Side-chain substitutions in a minibinder for eukaryotic translation elongation factor 1 epsilon-1

The starting design was a minibinder of 64 residues that laid two helices against a mostly helical surface of its target, eukaryotic translation elongation factor 1 epsilon-1. Every structure and every statement about binding here came from computation, not measurement.

Target sequence: MAAAAELRLLEKSLGLKPGNKYSAQGERQVPVLQTNNGPSLMGLSTIATHLVKEANKEHLLGSTAEEKALVQQWLEFRITRVDGHSSKEDTQTLLKDLNSYLEDKVYLAGHNTTLADILLYYGLHRFIVDLTVQEKEKYLNVSRWFCHIQHYPDIRQHLSSVVFIKNRLYANSH

Starting binder sequence: SYLDELTPSDQETYESLLVLAEMYRKNGVSEHQYRLTLDYFALFKKRAERDWRRRKAAEGGASN

Predicted structure:
């Protein structure tokens, strides 16, 4: 998904009205938001954080110091691992690391949906949609997390719903 | 150094990841979670330095 299209999807998820002007800069196509009265904002993380604040939904940035730092950690994960080079080996390593982290967690940061969950869902959608049944089972915790996040209609919107076999997702649940 | 010239967003990220790494070192999270935090802090530093180098190159090319 192109960065401008994703940011418009985020705007709708946050309840913001359309009107922002997005451009892309450089070979990496880094998103740029032109503000009316200030400097332009560069980068997905910077722009997304700005949009969350504009929507008055700062709870999405985390509530405690730990949760805020975890949101920042996962935004960096998005920029460096998900948006970076995407060889098959990189994708497998990325999913393995994420799967291990999610073993005992419902959300990426704390006990509520945050911007980390939203942006990782959007960034990973192209990978998860193409997983085989065997791969979904291999990355069981990622599959459970993705399945959970996609059930938020304000988040998924027009994106395709990925099919999971729920019995396998919760076979070892406690 | 590039750490003295981070963007406001990257400065906030840097400080947050420092706090997180120290909190996890002190309070004892799982080995995997602590290692993950350190790995992504290292990746952040590499990205921030690369972005700083690109900014400096653009400034040098445009100004001088």
């Amino acid at each position: 998904m192109a960065a401008a299209a994703e940011l418009r999807l985020l705007e709708k998820s946050l309840g913001l009205k359309p009107g922002n002007k997005y451009s892309a800069q450089g070979e990496r196509q880094v998103p740029v938001l032109q503000t009316n009265n200030g400097p332009s904002l560069m980068g997905l993380s910077t722009i997304a954080t700005h949009l969350v604040k504009e929507a008055n939904k700062e709870h999405l940035l985390g509530s405690t110091a730990e949760e805020k730092a975890l949101v920042q950690q996962w935004l960096e994960f998005r920029i460096t691992r998900v948006d970076g080079h995407s060889s098959k080996e990189d994708t497998q390593t990325l999913l393995k690391d994420l799967n291990s982290y999610l073993e005992d967690k419902v959300y990426l940061a704390g006990h509520n949906t945050t911007l980390a969950d939203i942006l990782l869902y959007y960034g990973l959608h192209r990978f998860i949609v193409d997983l085989t049944v065997q791969e979904k089972e291999k990355y069981l915790n990622v599959s459970r997390w993705f399945c959970h996040i996609q059930h938020y209609p304000d988040i998924r919107q027009h994106l395709s719903s990925v099919v999971f076999i729920k019995n396998r997702l919760y076979a070892n649940s406690h | 150094s590039y750490l003295d010239e981070l963007t406001p967003s990257d400065q906030e990220t840097y400080e947050s990841l420092l706090v997180l790494a120290e909190m996890y070192r002190k309070n004892g999270v799982s080995e995997h979670q602590y290692r993950l935090t350190l790995d992504y802090f290292a990746l952040f530093k590499k990205r921030a330095e690369r972005d700083w180098r690109r900014r400096k190159a653009a400034e040098g090319g445009a100004s001088n």

The binder's first helix ran from Ser9, hydrogen bonded to target Thr46, past target Gln72, Gln73, Ala69 and Leu70, to Met23 and Tyr24 beside target Glu66. Its second helix crossed target Tyr101, Trp74 and Phe77, continued over Glu76, Thr80 and Arg81, and reached the target loop bearing Arg28. Each mutant was compared with the parent sequence, meaning the best design up to that point.

The first mutant changed binder methionine 23, which rested against target Glu66, to leucine. Predicted affinity was lower, and methionine stayed. The mutant could not be placed reliably on the target, so its contacts were unknown. Leucine is shorter and branched, and it may have fitted this spot less easily than the flexible methionine.

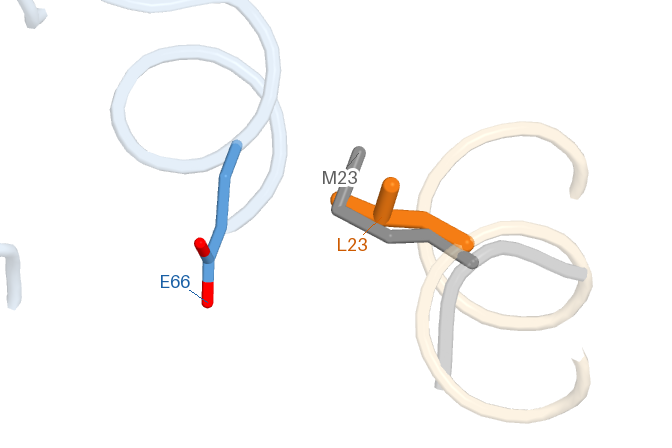
Methionine 23 to leucine beside target Glu66, with the old side chain in gray, the new one in orange and the target residue in blue. In every panel, a dashed line is a polar contact in that particular model; the description keeps to bonds found in a majority of the models.

On the binder's second helix, phenylalanine 44 lay against target Glu76 and was changed to lysine. This mutant was expected to be a much weaker binder, and no dependable bound arrangement emerged. Although lysine can pair with glutamate, that possibility apparently did not make up for removing a broad, rigid ring.

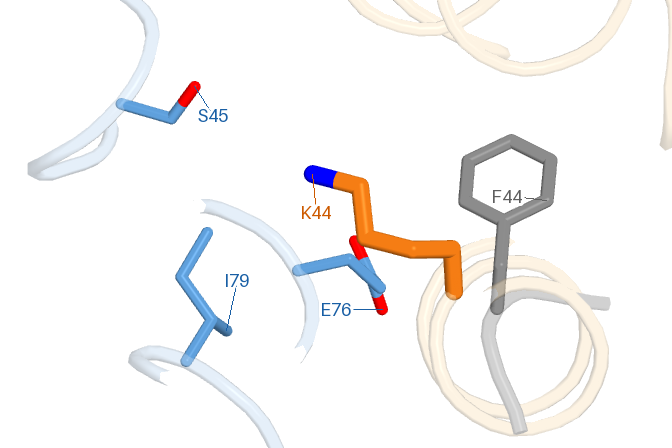
Phenylalanine 44 to lysine, overlaid on the parent's pose, with target Ser45, Glu76 and Ile79.

Binder arginine 47, which touched target Glu76 and Thr80 and formed a salt bridge with the glutamate, was changed to leucine. Predicted affinity fell sharply. The mutant's position on the target was uncertain, but leucine has neither the charge nor the reach of arginine, so loss of the salt bridge was a likely cause.

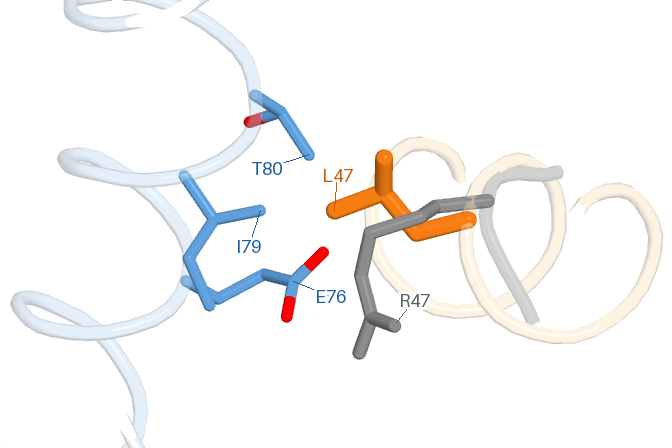
Arginine 47 to leucine, overlaid on the parent's pose, with target Glu76, Ile79 and Thr80.

Next came binder tyrosine 24 to tryptophan. The tyrosine had both leaned on target Glu66 and hydrogen bonded to it. A weaker binder was predicted, with no trustworthy geometry to inspect. Tryptophan can also donate a hydrogen bond, but from a different point on a larger ring system, which may not have suited the glutamate's position.

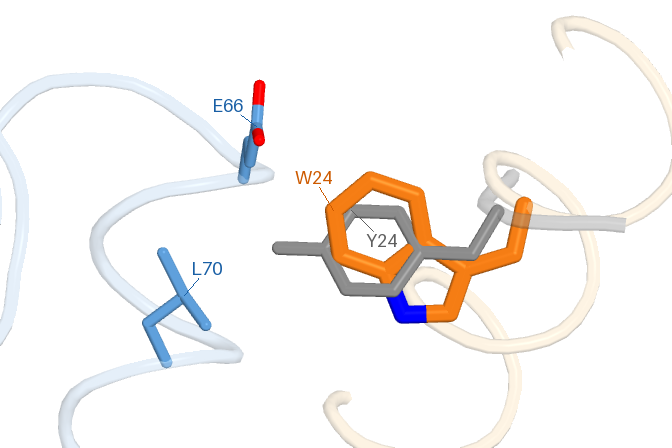
Tyrosine 24 to tryptophan, with target Glu66 and Leu70.

Toward the end of the binder's second helix, arginine 54 sat close to another positive charge, target Arg28, and was changed to glutamate. Predicted affinity was higher, and this mutant became the parent sequence. Glu54 formed a salt bridge with target Arg28. The likely explanation was electrostatic: reversing the charge removed a repulsion and supplied an attraction in the same step.

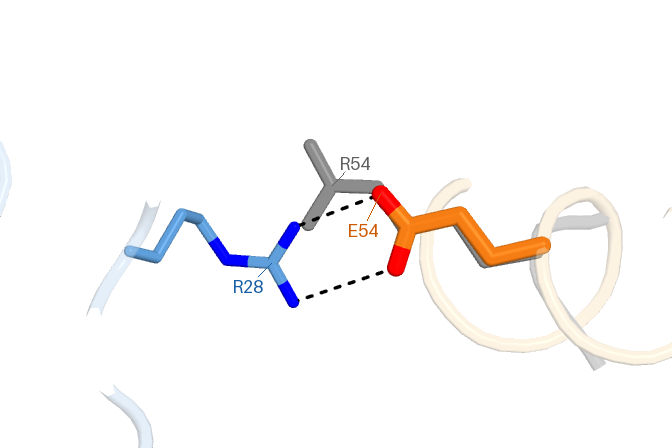
Arginine 54 to glutamate, with target Arg28.

With Glu54 carried forward, binder glutamate 12, which had no consistent contact with the target, was changed to leucine. Predicted affinity was about the same, so the substitution was not kept. Leu12 reached target Gln72, while binder Thr13 traded its hydrogen bond to Gln72 for contact with target Glu76, and binder Tyr24 stopped packing against target Glu66. These gains and losses may have cancelled.

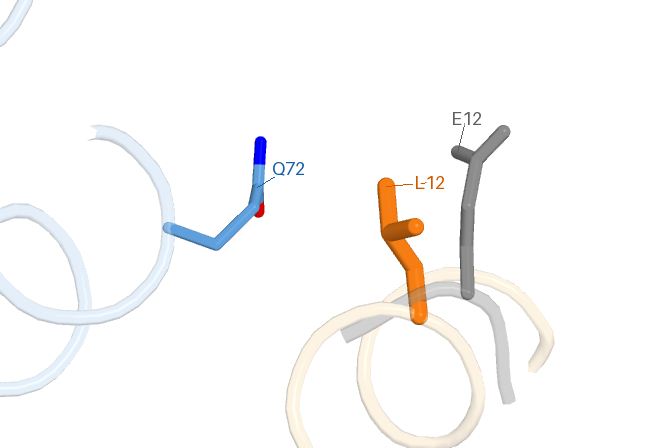
Glutamate 12 to leucine, with target Gln72.

Binder leucine 36, which in this parent sequence touched target Asp97 and Tyr101, was changed to tyrosine. The result was expected to be a weaker binder. Tyr36 kept those neighbours and added target Trp74, while binder Leu20 lost contact with target Gln73. The rigid, bulkier ring may have disturbed how the helices sat, a reminder that a new contact can carry a cost elsewhere.

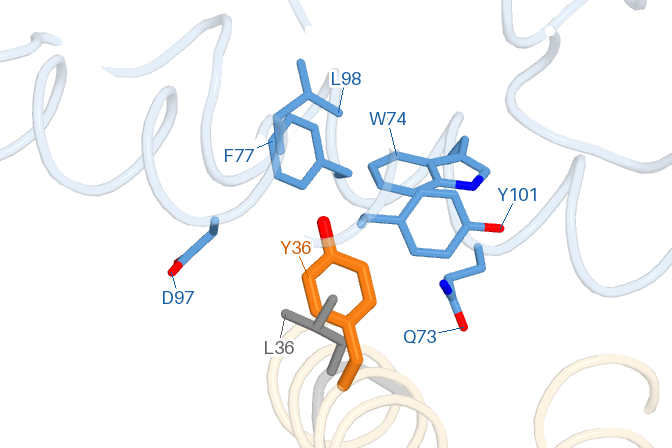
Leucine 36 to tyrosine, with target residues including Trp74, Phe77, Asp97 and Tyr101.

Another mutant took binder phenylalanine 44 to leucine, replacing the ring that lay on target Glu76. Predicted affinity was far lower, and the complex could not be modelled with confidence. Since lysine had also been very costly, the position seemed to need the size or flat face of phenylalanine. Hydrophobic character alone was apparently insufficient.

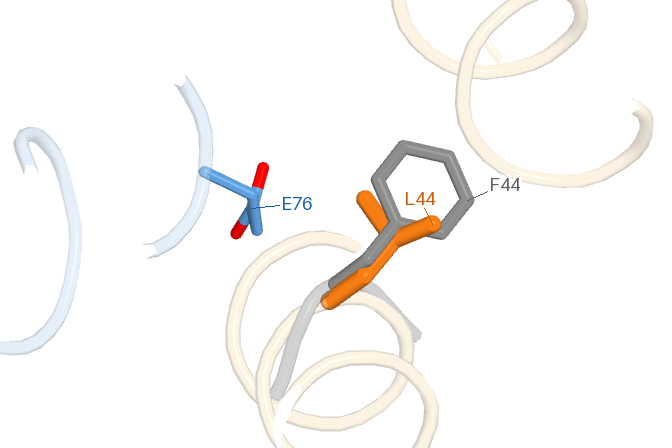
Phenylalanine 44 to leucine, with target Glu76.

Binder tyrosine 24, the hydrogen-bond partner of target Glu66, was then changed to aspartate. A much weaker binder was expected, and its placement was unresolved. Aspartate removed both the ring and the hydroxyl donor, and probably brought a negative charge near the glutamate as well.

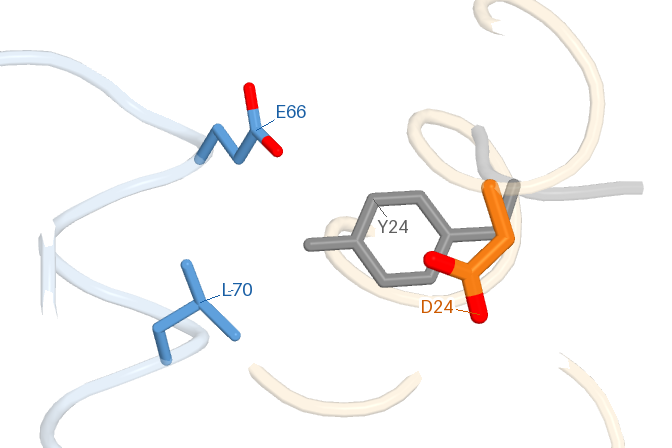
Tyrosine 24 to aspartate, overlaid on the parent's pose, with target Glu66 and Leu70.

The same contact with target Glu66 was altered by changing binder tyrosine 24 to histidine. Predicted affinity was lower. His24 only grazed the glutamate, suggesting that its smaller ring fell short. Taken with tryptophan and aspartate, this pointed to tyrosine's particular combination of length and a hydroxyl at the tip.

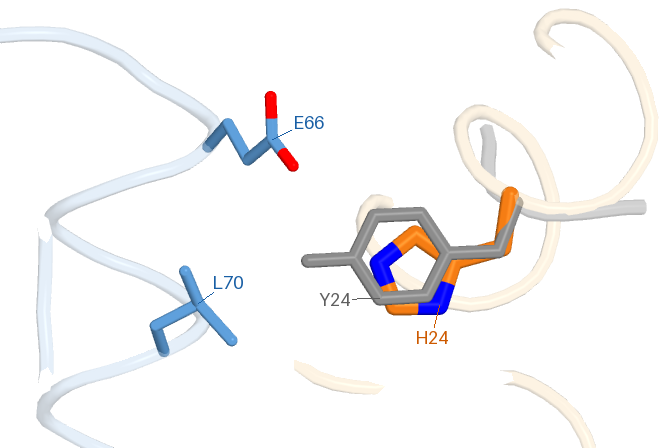
Tyrosine 24 to histidine, with target Glu66 and Leu70.

Binder leucine 36, against target Asp97 and Tyr101, was next changed to methionine. Predicted affinity was essentially unchanged, and leucine was retained. Met36 added target Trp74 to those contacts, as tyrosine had, but without a loss elsewhere. A flexible nonpolar chain seemed easier to accommodate than the ring, though it offered no evident advantage over leucine.

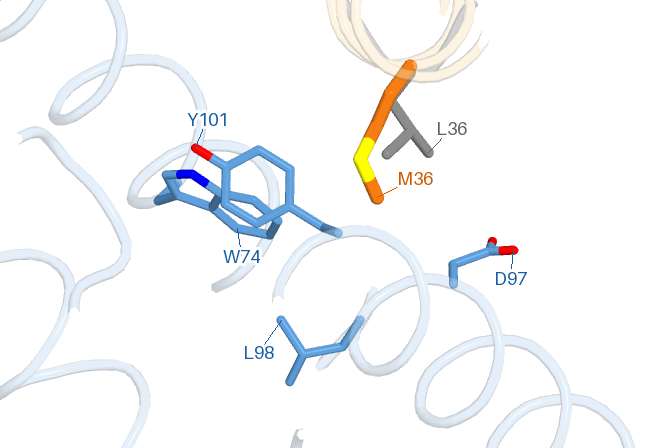
Leucine 36 to methionine, with target Trp74, Asp97, Leu98 and Tyr101.

In the binder's first helix, leucine 20 nestled against target Ala69, Leu70 and Gln73 and was changed to valine. This mutant was expected to bind more weakly. Val20 kept the same partners, but contacts shifted along the helix: binder Thr13, Val19 and Met23 newly touched target Glu76, Ala69 and Leu70, respectively. Meanwhile, Thr13 lost its hydrogen bond to target Gln72, and binder Tyr24 lost both its hydrogen bond and its packing with target Glu66. The shorter side chain may have made the helix settle differently, at the expense of those interactions.

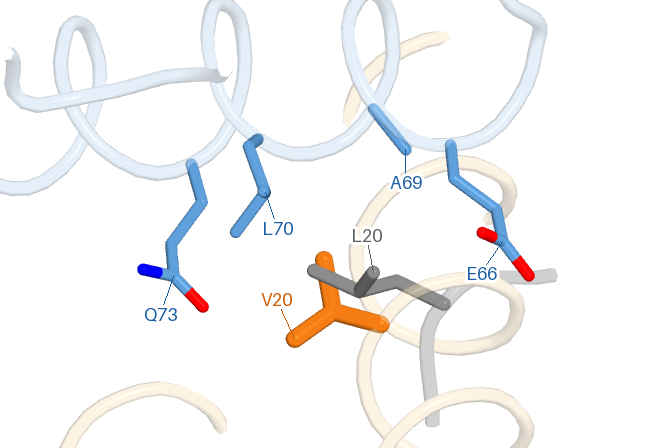
Leucine 20 to valine, with target Glu66, Ala69, Leu70 and Gln73.

Binder arginine 50, which lay against target Arg28 despite their shared positive charge, was changed to alanine. Predicted affinity dropped. Ala50 made no lasting contact with the target, so the packing of the long side chain may have been worth more than relief from repulsion. Unlike the substitution at position 54, this one put no attraction in its place.

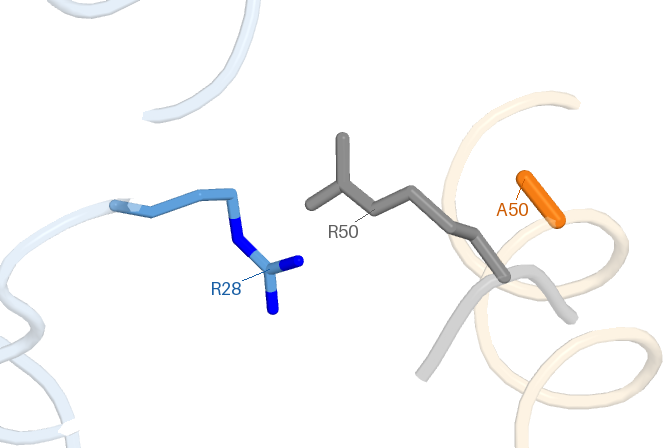
Arginine 50 to alanine, with target Arg28.

The next substitution was binder methionine 23 to lysine, at its contact with target Glu66. The prediction was for a weaker binder. Lys23 did form a salt bridge with the glutamate, but binder Leu20 no longer touched target Gln73. Charged groups must give up some bound water to pair, and the bridge may not have repaid that cost together with the lost packing.

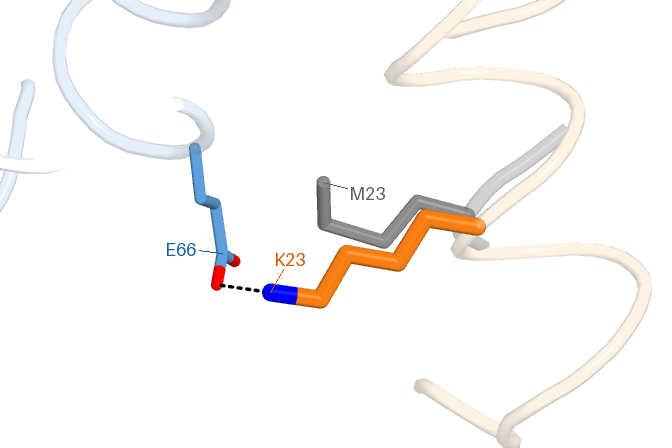
Methionine 23 to lysine, with target Glu66.

Binder methionine 23, still resting on target Glu66, was also changed to phenylalanine. Predicted affinity was much lower, and the modelling gave no reliable picture of the contacts. Alongside leucine and lysine, the result suggested a preference for a slender, flexible, uncharged side chain, with the bulky ring tolerated least.

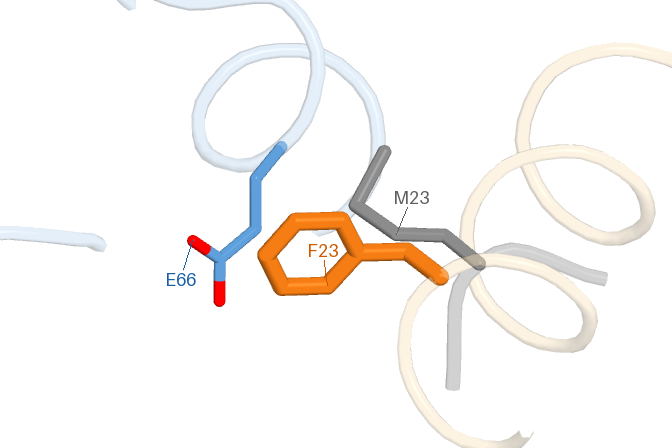
Methionine 23 to phenylalanine, with target Glu66.

In the binder's second helix, tyrosine 40 touched target Gln73 and Phe77 in the parent sequence and was changed to threonine. The mutant was expected to be a much stronger binder and became the parent sequence, carrying both Thr40 and Glu54. Thr40 sat against target Gln73 and Glu76. On the other helix, binder Glu12 met target Gln72, binder Thr13 exchanged its hydrogen bond to Gln72 for contact with target Glu76, and binder Asp10 came near the like charge of that glutamate. Binder Tyr24 lost its packing against target Glu66 but kept the hydrogen bond. Removing a large ring from the middle of the interface may have let both helices seat more comfortably, although these mixed contact changes did not by themselves explain so large a gain.

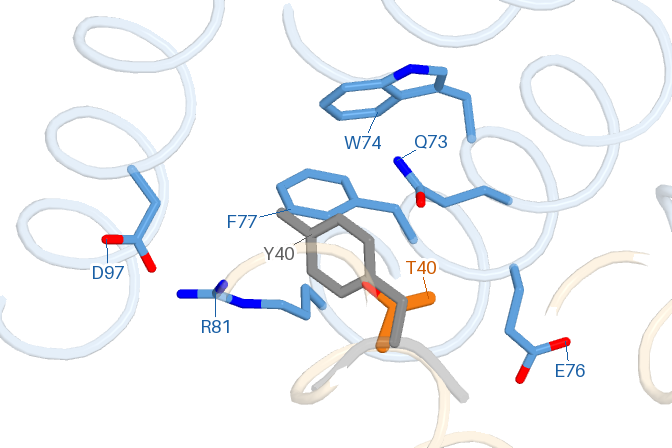
Tyrosine 40 to threonine, with target residues including Gln73, Glu76, Phe77 and Arg81.

Binder glutamate 12, now touching target Gln72, was changed to threonine. There was no appreciable change in predicted affinity, and glutamate stayed. Thr12 touched the same glutamine. As leucine had also been neutral in the earlier parent sequence, this position appeared to tolerate quite different chemistries.

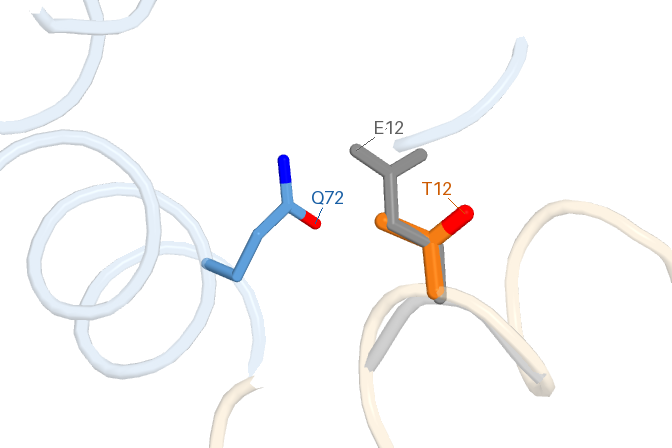
Glutamate 12 to threonine, with target Gln72.

Binder arginine 47, still salt bridged to target Glu76 and lying against it and target Thr80, was changed to serine. A weaker binder was expected. Ser47 had no persistent target contact, and binder Asp10 was no longer close to Glu76. Any relief of that repulsion apparently failed to offset the loss of arginine's reach and charge, consistent with the leucine mutant at this position.

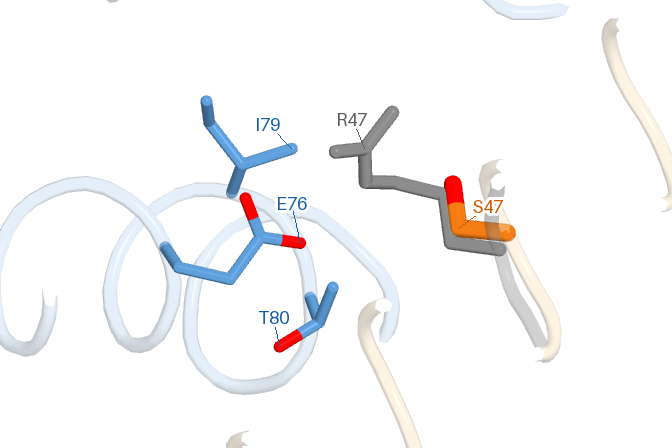
Arginine 47 to serine, with target Glu76, Ile79 and Thr80.

Binder leucine 20, seated against target Ala69, Leu70 and Gln73, was changed to methionine. Predicted affinity was lower. Met20 kept Ala69 and Leu70 but lost Gln73, binder Val19 gained contact with target Ala69, and the hydrogen bond from binder Tyr24 to target Glu66 disappeared. Valine at position 20 had cost the same bond, suggesting that leucine's shape helped hold the tyrosine in place one helical turn away.

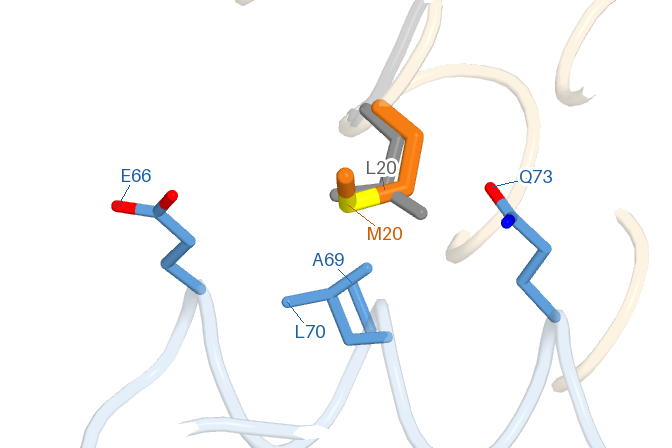
Leucine 20 to methionine, with target Glu66, Ala69, Leu70 and Gln73.

The best design in the series combined tyrosine 40 to threonine with arginine 54 to glutamate, and its predicted affinity was far higher than that of the starting design. In its confidently modelled interface, binder Asp51 joined Glu54 in salt bridging to target Arg28. At the other end of that helix, binder His32 hydrogen bonded to the backbone of target Asp97 and touched target Ser100 and Tyr101.

Final binder sequence: SYLDELTPSDQETYESLLVLAEMYRKNGVSEHQYRLTLDTFALFKKRAERDWRERKAAEGGASN

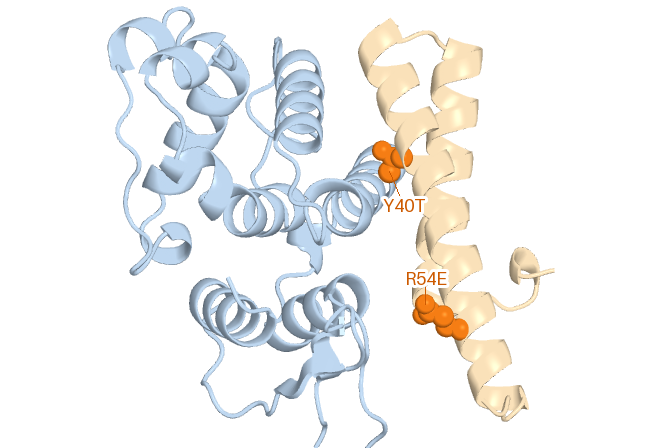
The whole final complex, with the target in pale blue, the binder in pale orange and the side chains that differ from the start, Thr40 and Glu54, as orange spheres.

For this target, the predictions favored a first binder helix with leucine at 20 against target Ala69, Leu70 and Gln73, followed by flexible methionine at 23 and hydrogen-bonding tyrosine at 24 beside target Glu66. Every replacement tried at these positions lowered predicted affinity, especially phenylalanine at 23 and aspartate at 24. Binder position 12, by contrast, accepted charged, polar and nonpolar side chains.

On the second binder helix, the predictions favored leucine or methionine over tyrosine at 36, and compact threonine over tyrosine at 40. Target Glu76 was best served by the binder's phenylalanine ring at 44 and long, positive arginine at 47, while target Arg28 favored a negative partner at binder position 54 with arginine retained at 50. The changes to avoid were adding bulky rings at 23 or 36, removing the ring at 44, shortening the arginines at 47 or 50, and trading a well-fitted side chain for a salt bridge on the strength of charge alone.